The starting design is an 80-residue helical minibinder, modelled against an LPS-assembly lipoprotein from Paracoccaceae. It lies with its second and third helices and an adjoining loop across the target's strands and a neighboring helix. All structures and outcomes described here are computed predictions, and none was measured in an experiment.

Target sequence: MSSPDRRTLLLSGLGFGLAACGFTPAYAPNGPAAGLQGTIRLAEPSDKNAFDFVERMEERLGKPKEARYDLTYRITTTVESVGLQTDNTYTRYSIIGTIDWGVIDHATGERVTGGVARNFTSYSATGSTVAGLSAEEDAGYRLMRMLADQIVTQLVGTASRWAP

Starting design: SEKELVRKVIELLERYIETDEDKLEGIEEIMRAFFELIAKVPSAGRIQASFQEKVFGENGPPYLSEEDAREAIEELRKLL

Structure prediction before any mutation:
């Protein structure tokens, strides 16, 4: 047994990553999630938060050709300062995000499920304006992905009730 | 294991109660562990929903009282 074992191991590692990204672990272990793949169409995004949210939702649920369901959402965020420095400035902030979402059966027009997802991220605002803007943007991006994952979990966890 | 995920959330809540610093970071850790839990144990979903209401129930930054943290622990122990 020569170098093939190392190359096989590396290719297997890449294959595991590819399978995890595209197919098999999400597929086989997540039976209810597999049933939802490609069935839900997201409302069209119109701002950065909505684009980031929809991007993650489609990563998790797939983009449908013929959707059984339409998912609507309304995203709001607020920024709250955390802690006051001795010079009366704030150096840390929280972004709190709320997504009010609903799922409509496309054929009947009935709302079959919905909820409110809330979470937060935090970031530091430093002396550089550019660094502070980058930190806020990154925190907002992470927040949209967290909220999307939260909604997917709820969709999967309740699917037997609304998507028989 | 599923019970290991429940114990992890309980441990983070216990640490949160004992720690006076970095409360916001503690809440972040707990929220992340809760999502890992409910991804594999959907019956924990009601506990997480109640916890989330407490964390975001007031104006201002996220907040979790020791009383609410202890309540979450008691509810989570019912899953063990």

On the target's strands, F120 is surrounded by the binder's L24, I27, E28, F56 and P62, while the binder's P61 rests against E80. On the target's helix, Q150 meets the binder's F35 and Q52. Each design is made from, and compared with, the best one so far, called the template.

The first design, L24->F + F35->Q, alters two residues of helix 2: L24, which lies against target V82 and F120, and F35, which covers target Q150. The calculation disfavors it. No reliable bound arrangement emerges, so the cause can only be inferred: a ring may crowd the leucine's site, or glutamine may supply too little nonpolar surface.

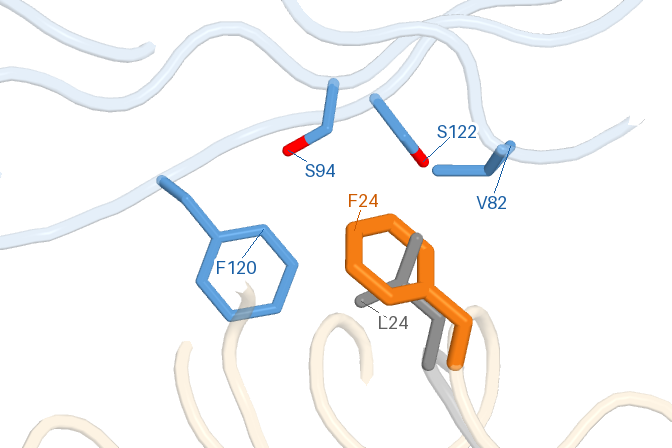
L24->F near target V82 and F120, with the old side chain in gray, the new one in orange and target residues in blue. Only one of the repeated predictions is pictured each time, with dashes for its possible hydrogen bonds; the text goes by what most predictions agree on, which may be fewer bonds.

In E28->D + A39->F + R46->K, the original E28 leans on target F120 and hydrogen-bonds to S122, A39 grazes target T153, and R46 has no lasting contact. The combination is predicted to be severely damaging, and its placement on the target is uncertain. Aspartate keeps the charge but is one carbon shorter and may fall short of S122, although the bulk added at 39 could also matter.

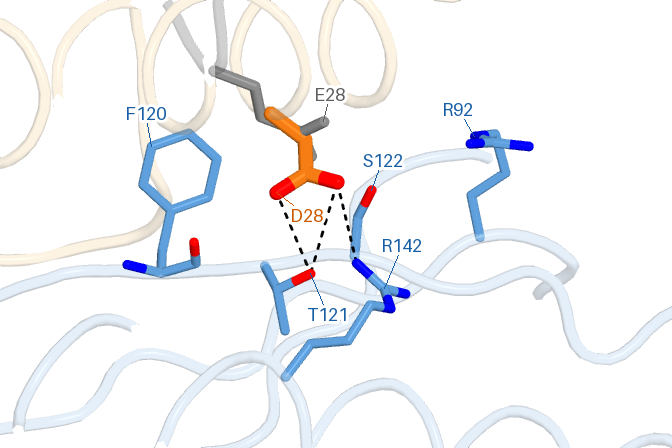
E28->D beside target F120, T121, S122 and R142.

F35->R + Q52->H replaces both partners of target Q150: the ring of F35 and, on helix 3, the hydrogen-bonding Q52, which also lies along target R118. Binding is predicted to diminish sharply. The model cannot dock this design convincingly. Arginine may be unwelcome on an already arginine-rich surface, and histidine may not reproduce the amide's geometry.

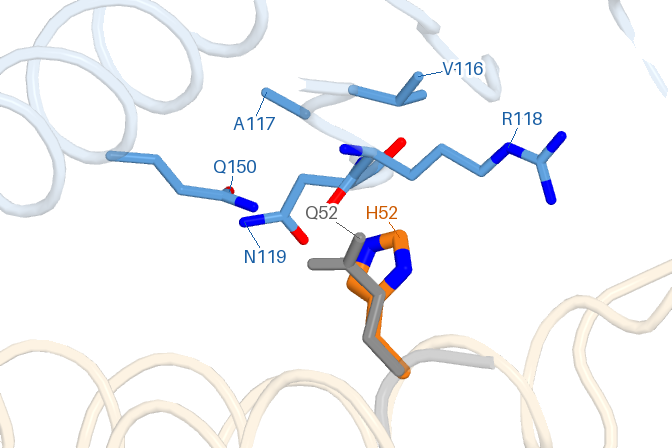
Q52->H, overlaid on the template's pose, with target R118, N119 and Q150.

L13->I + I27->V + E28->D combines a helix 1 position lacking regular target contact with two residues that press on target F120. The predicted effect is strongly deleterious, with no dependable binding mode. Both interface swaps remove a carbon, which plausibly loosens the packing around F120.

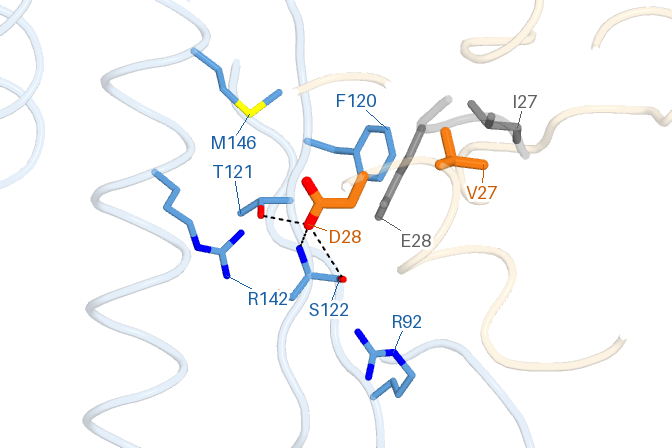
E28->D and I27->V next to target F120, S122 and R142.

The next design is L24->V + F56->Y. Besides the leucine on target V82 and F120, it changes the helix 3 ring that spans target I96, R118, N119 and F120. Conservative as they look, these swaps are heavily disfavored by the calculation. The complex is poorly defined; valine may lack the necessary reach, or tyrosine's hydroxyl may fit badly in a close-packed site.

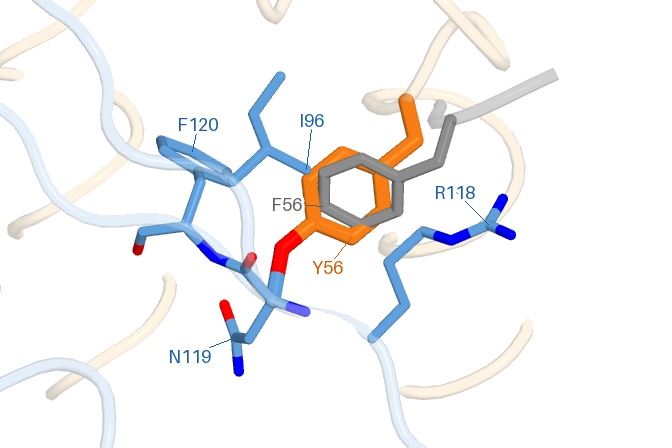
F56->Y among target I96, R118, N119 and F120.

E28->D + P61->R + P62->F shortens the binder's partner for target S122 and replaces two loop prolines, P61 against target E80 and P62 against I96 and F120. A large loss of binding is predicted. With no trustworthy structure, the swaps cannot be separated, but removing both prolines may leave the loop too flexible.

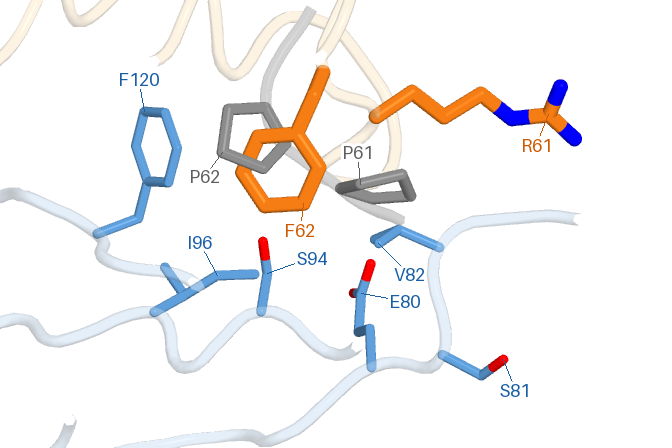
P62->F and P61->R near target E80, I96 and F120.

F35->M + P62->F exchanges the ring over target Q150 and the proline against target I96 and F120. This pair is predicted to be deleterious and has no settled position on the target. Both new residues are nonpolar, which suggests that shape and rigidity matter as well as hydrophobicity.

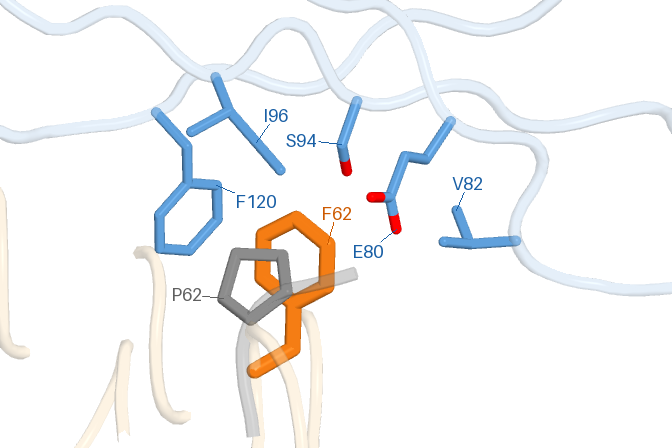
P62->F with target V82, I96 and F120.

E25->Q + E28->V + Q52->L removes a glutamate that brushes target R92, along with the side chains that hydrogen-bond to target S122 and Q150. The calculation strongly disfavors the result and finds no convincing complex. Neither valine nor leucine can form side-chain hydrogen bonds, a likely part of the cost.

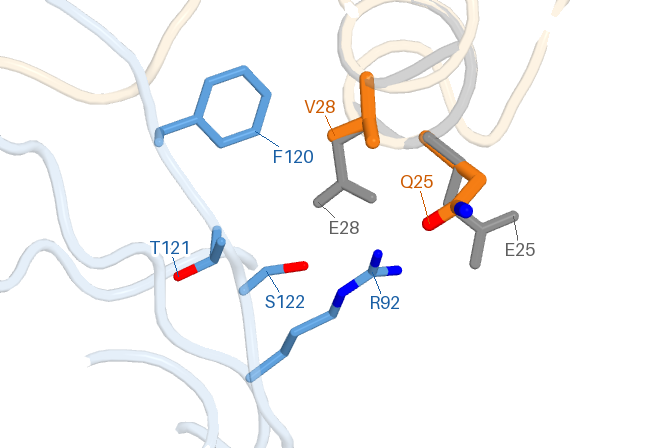
E28->V and E25->Q, overlaid on the template's pose, near target R92, F120 and S122.

F35->L + Q52->N + P61->R changes the two residues meeting target Q150 and the proline beside target E80. It is predicted to be beneficial and becomes the template. L35 nestles against target M146 as well as Q150, N52 hydrogen-bonds to the backbone of target R118 instead of to Q150, and R61 forms a salt bridge with target E80. Elsewhere, binder E28 gains a salt bridge to target R142, and binder R32 reaches target M146. The smaller side chains may let the helices seat better, though no swap can be credited alone. The earlier loss with P61->R may therefore have come from the swaps accompanying it.

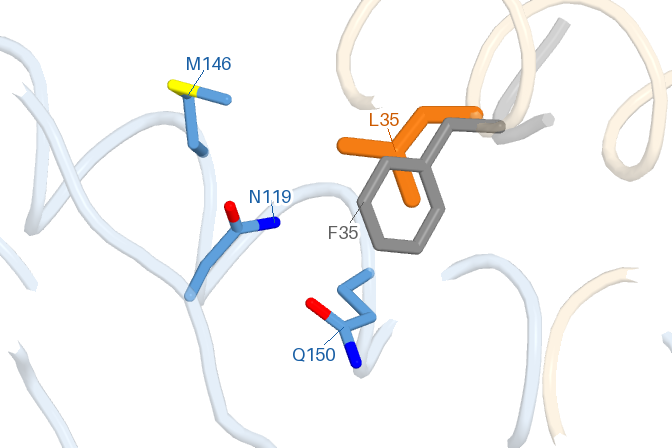
F35->L beside target N119, M146 and Q150.

In E25->D + R32->W + L35->Q, all on helix 2, the template's E25 pairs with target R92, R32 touches target M146 close to the like charge of R142, and L35 covers target M146 and Q150. The design is predicted to diminish binding. D25 keeps the salt bridge, and W32 and Q35 both touch M146, with Q35 also hydrogen-bonding to its backbone. Contact between position 35 and Q150 disappears, however, and the new polar bond may be poor compensation.

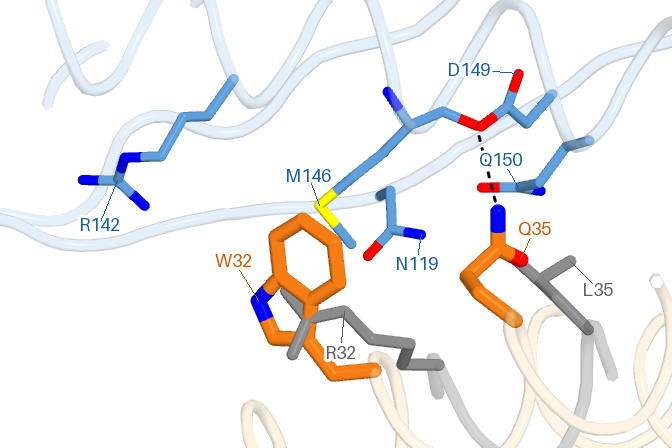
L35->Q and R32->W with target R142, M146 and Q150.

I38->T + A39->V + F56->E involves I38, which rests on target T153, its lightly contacting neighbor A39, and the ring spanning target I96 and R118 to F120. The prediction is that these swaps are highly damaging. T38 hydrogen-bonds to T153, V39 reaches target R60, and E56 forms a salt bridge with R118. Yet position 56 loses I96, N119 and F120, and binder P62 also leaves I96. The new polar pairings probably cannot replace so much nonpolar packing.

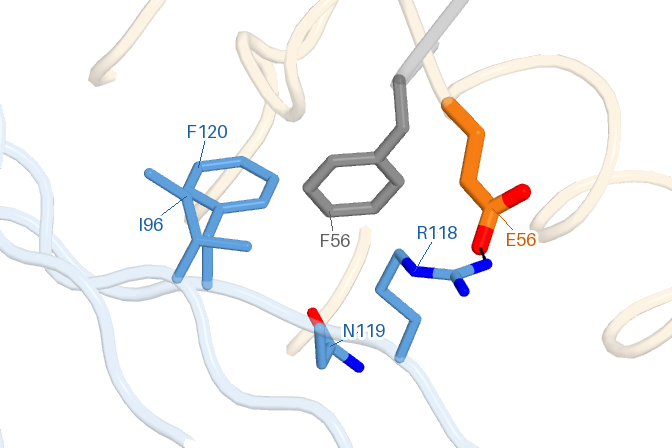
F56->E among target I96, R118, N119 and F120.

E28->A + A39->G + R61->N trims three side chains. In the template, E28 lies on target F120 and T121, hydrogen-bonds to both the side chain and backbone of S122, and pairs with R142; A39 skims target P32 and T153; and R61 pairs with target E80. Predicted binding falls steeply, and no clear docking remains. Neither salt bridge can form, and glycine may also destabilize helix 2.

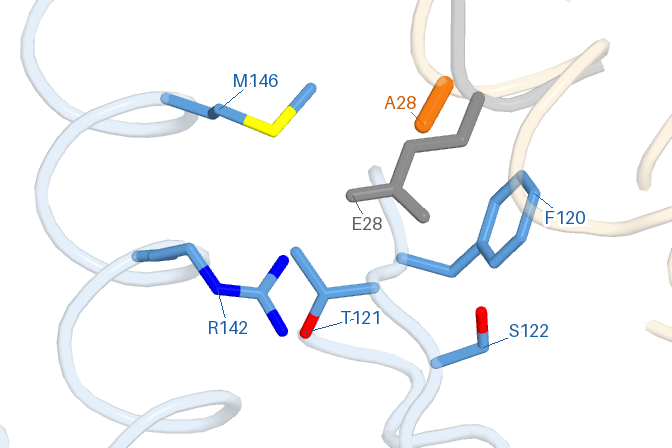
E28->A, overlaid on the template's pose, beside target F120, S122 and R142.

R61->E + P62->F is confined to the loop, where R61 pairs with target E80 and P62 sits on target I96 and F120. It is strongly disfavored by the calculation. Although the bound geometry is unresolved, a glutamate would be expected to repel E80, adding to any cost of losing the proline.

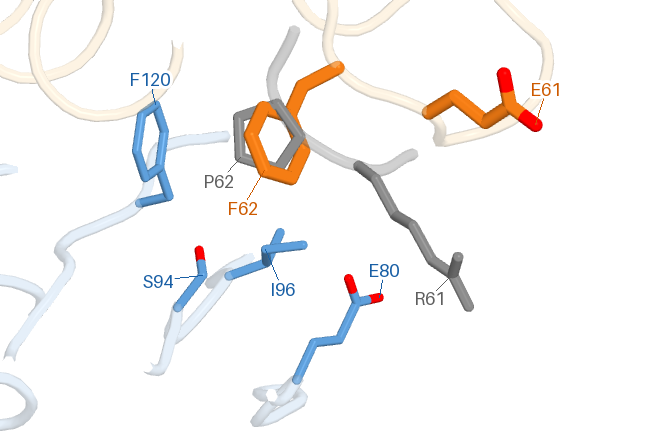
P62->F and R61->E near target E80, I96 and F120.

L35->Y + F56->M + P62->L replaces the leucine on target M146 and Q150 and two residues bordering target I96 and F120. The set is predicted to be very deleterious, with no credible placement. Tyrosine may be too large at 35, while methionine and leucine may fit the strands less closely than the rigid rings they replace.

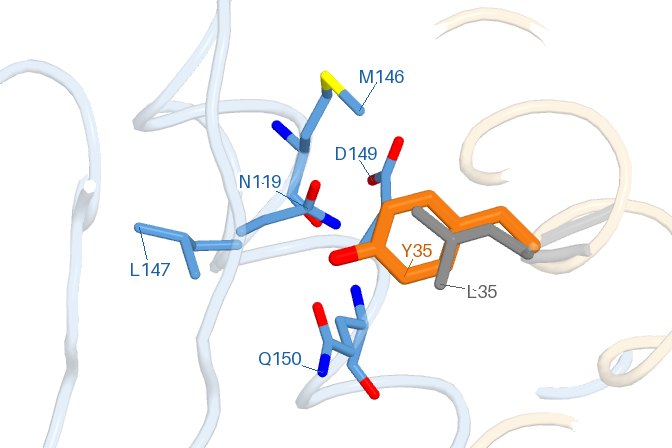
L35->Y, overlaid on the template's pose, with target M146, D149 and Q150.

N52->Q + F56->Y restores the original glutamine at the position bonded to the backbone of target R118, and adds a hydroxyl to the ring over target I96 and R118 to F120. The predicted damage is large. Q52 keeps the backbone bond and Y56 adds hydrogen bonds to the backbone of N119 and F120, but Y56 no longer touches I96, and binder R32 leaves target M146. The hydroxyl may shift the ring unfavorably, though these modest contact changes do not fully explain the loss.

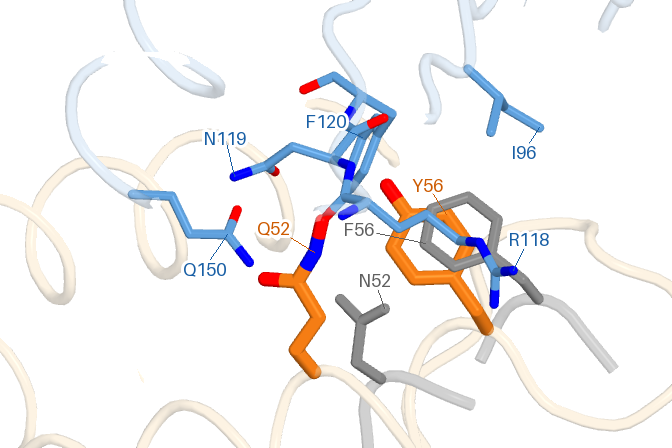
F56->Y and N52->Q with target I96, R118, N119 and F120.

Q48->F + E75->M changes a helix 3 glutamine that only grazes target Q150 and a helix 4 glutamate with no persistent target contact. It is predicted to boost binding greatly and is adopted as the template. F48 now lies against Q150, and binder M31 meets target N119, while binder R32 loses target M146. M75 still makes no stable contact with the target. Burial of Q150 beneath the new ring is the likelier explanation, but an effect of M75 on the binder's fold cannot be excluded.

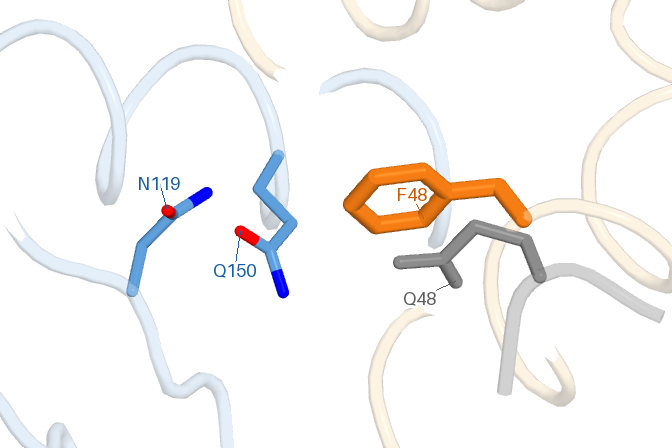
Q48->F beside target N119 and Q150.

In E25->R + R32->E + I38->V, the template's E25 has only a marginal contact with target R92, R32 sits near the positive target R142, and I38 rests on target T153. The design is predicted to be advantageous, and all three swaps are carried forward. E32 forms a salt bridge with R142 and leans on target M146, R25 remains marginal, V38 keeps T153, and binder N52 gains a hydrogen bond to target Q150. Turning repulsion into attraction at 32 is the most plausible reason, although that swap is not tested alone.

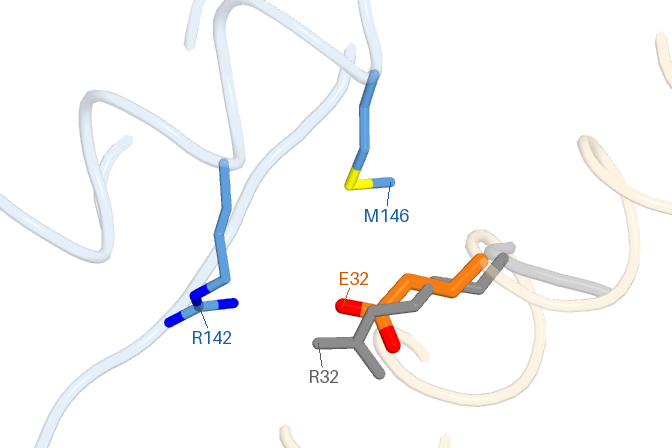
R32->E next to target R142 and M146.

M31->Q + G60->P alters the methionine lying on target N119 and a loop glycine that lightly touches target I96 and R118. The calculation disfavors this pair. Q31 hydrogen-bonds to N119 and the backbone of P60 to R118, but binder N52 loses its bond to target Q150. That loss, reduced nonpolar cover at 31 or strain in the loop may outweigh the added bonds.

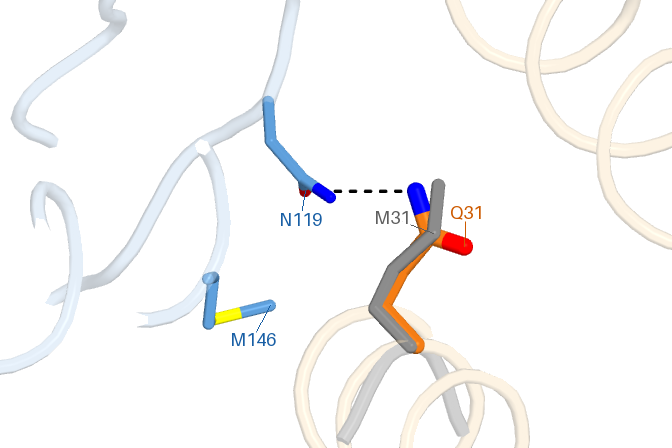
M31->Q with target N119 and M146.

The best design overall thus carries E25->R + R32->E + F35->L + I38->V + Q48->F + Q52->N + P61->R + E75->M. It is predicted to bind far better than the starting design, and its interface is modelled with confidence.

Final design: SEKELVRKVIELLERYIETDEDKLRGIEEIMEAFLELVAKVPSAGRIFASFNEKVFGENGRPYLSEEDAREAIEMLRKLL

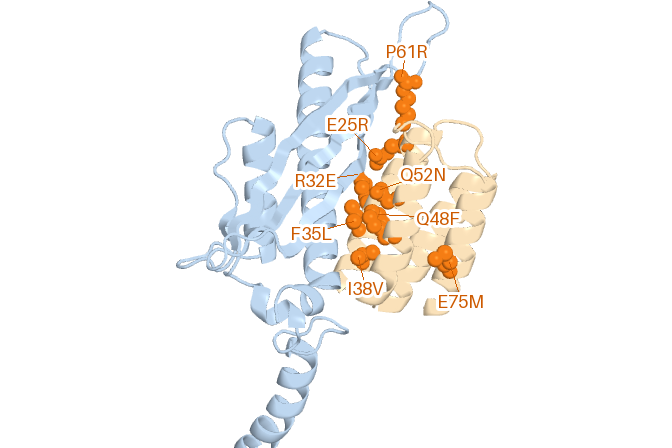
The final complex, with the target in pale blue, the binder in pale orange and side chains that differ from the start as orange spheres.

Against this target, the predictions favor a close nonpolar fit around F120, supplied by the binder's L24, I27, F56 and P62. Along the target's helix they favor leucine at binder position 35 over M146 and Q150, phenylalanine at 48 over Q150, and a branched nonpolar residue at 38 on T153, with methionine at 31 covering nearby N119. The preferred polar contacts are specific: a full-length glutamate at 28 for target S122 and R142, another at 32 for R142, asparagine at 52 for the R118 backbone and Q150, and arginine at 61 for E80. Binder D22 also pairs with target R92, but is never varied.

Because the swaps come in groups, these preferences are inferences. Still, every design that replaces E28, F56 or P62 is disfavored. The predictions also argue against placing like charges beside target E80 or R142, and against giving up nonpolar packing merely to add a hydrogen bond or salt bridge.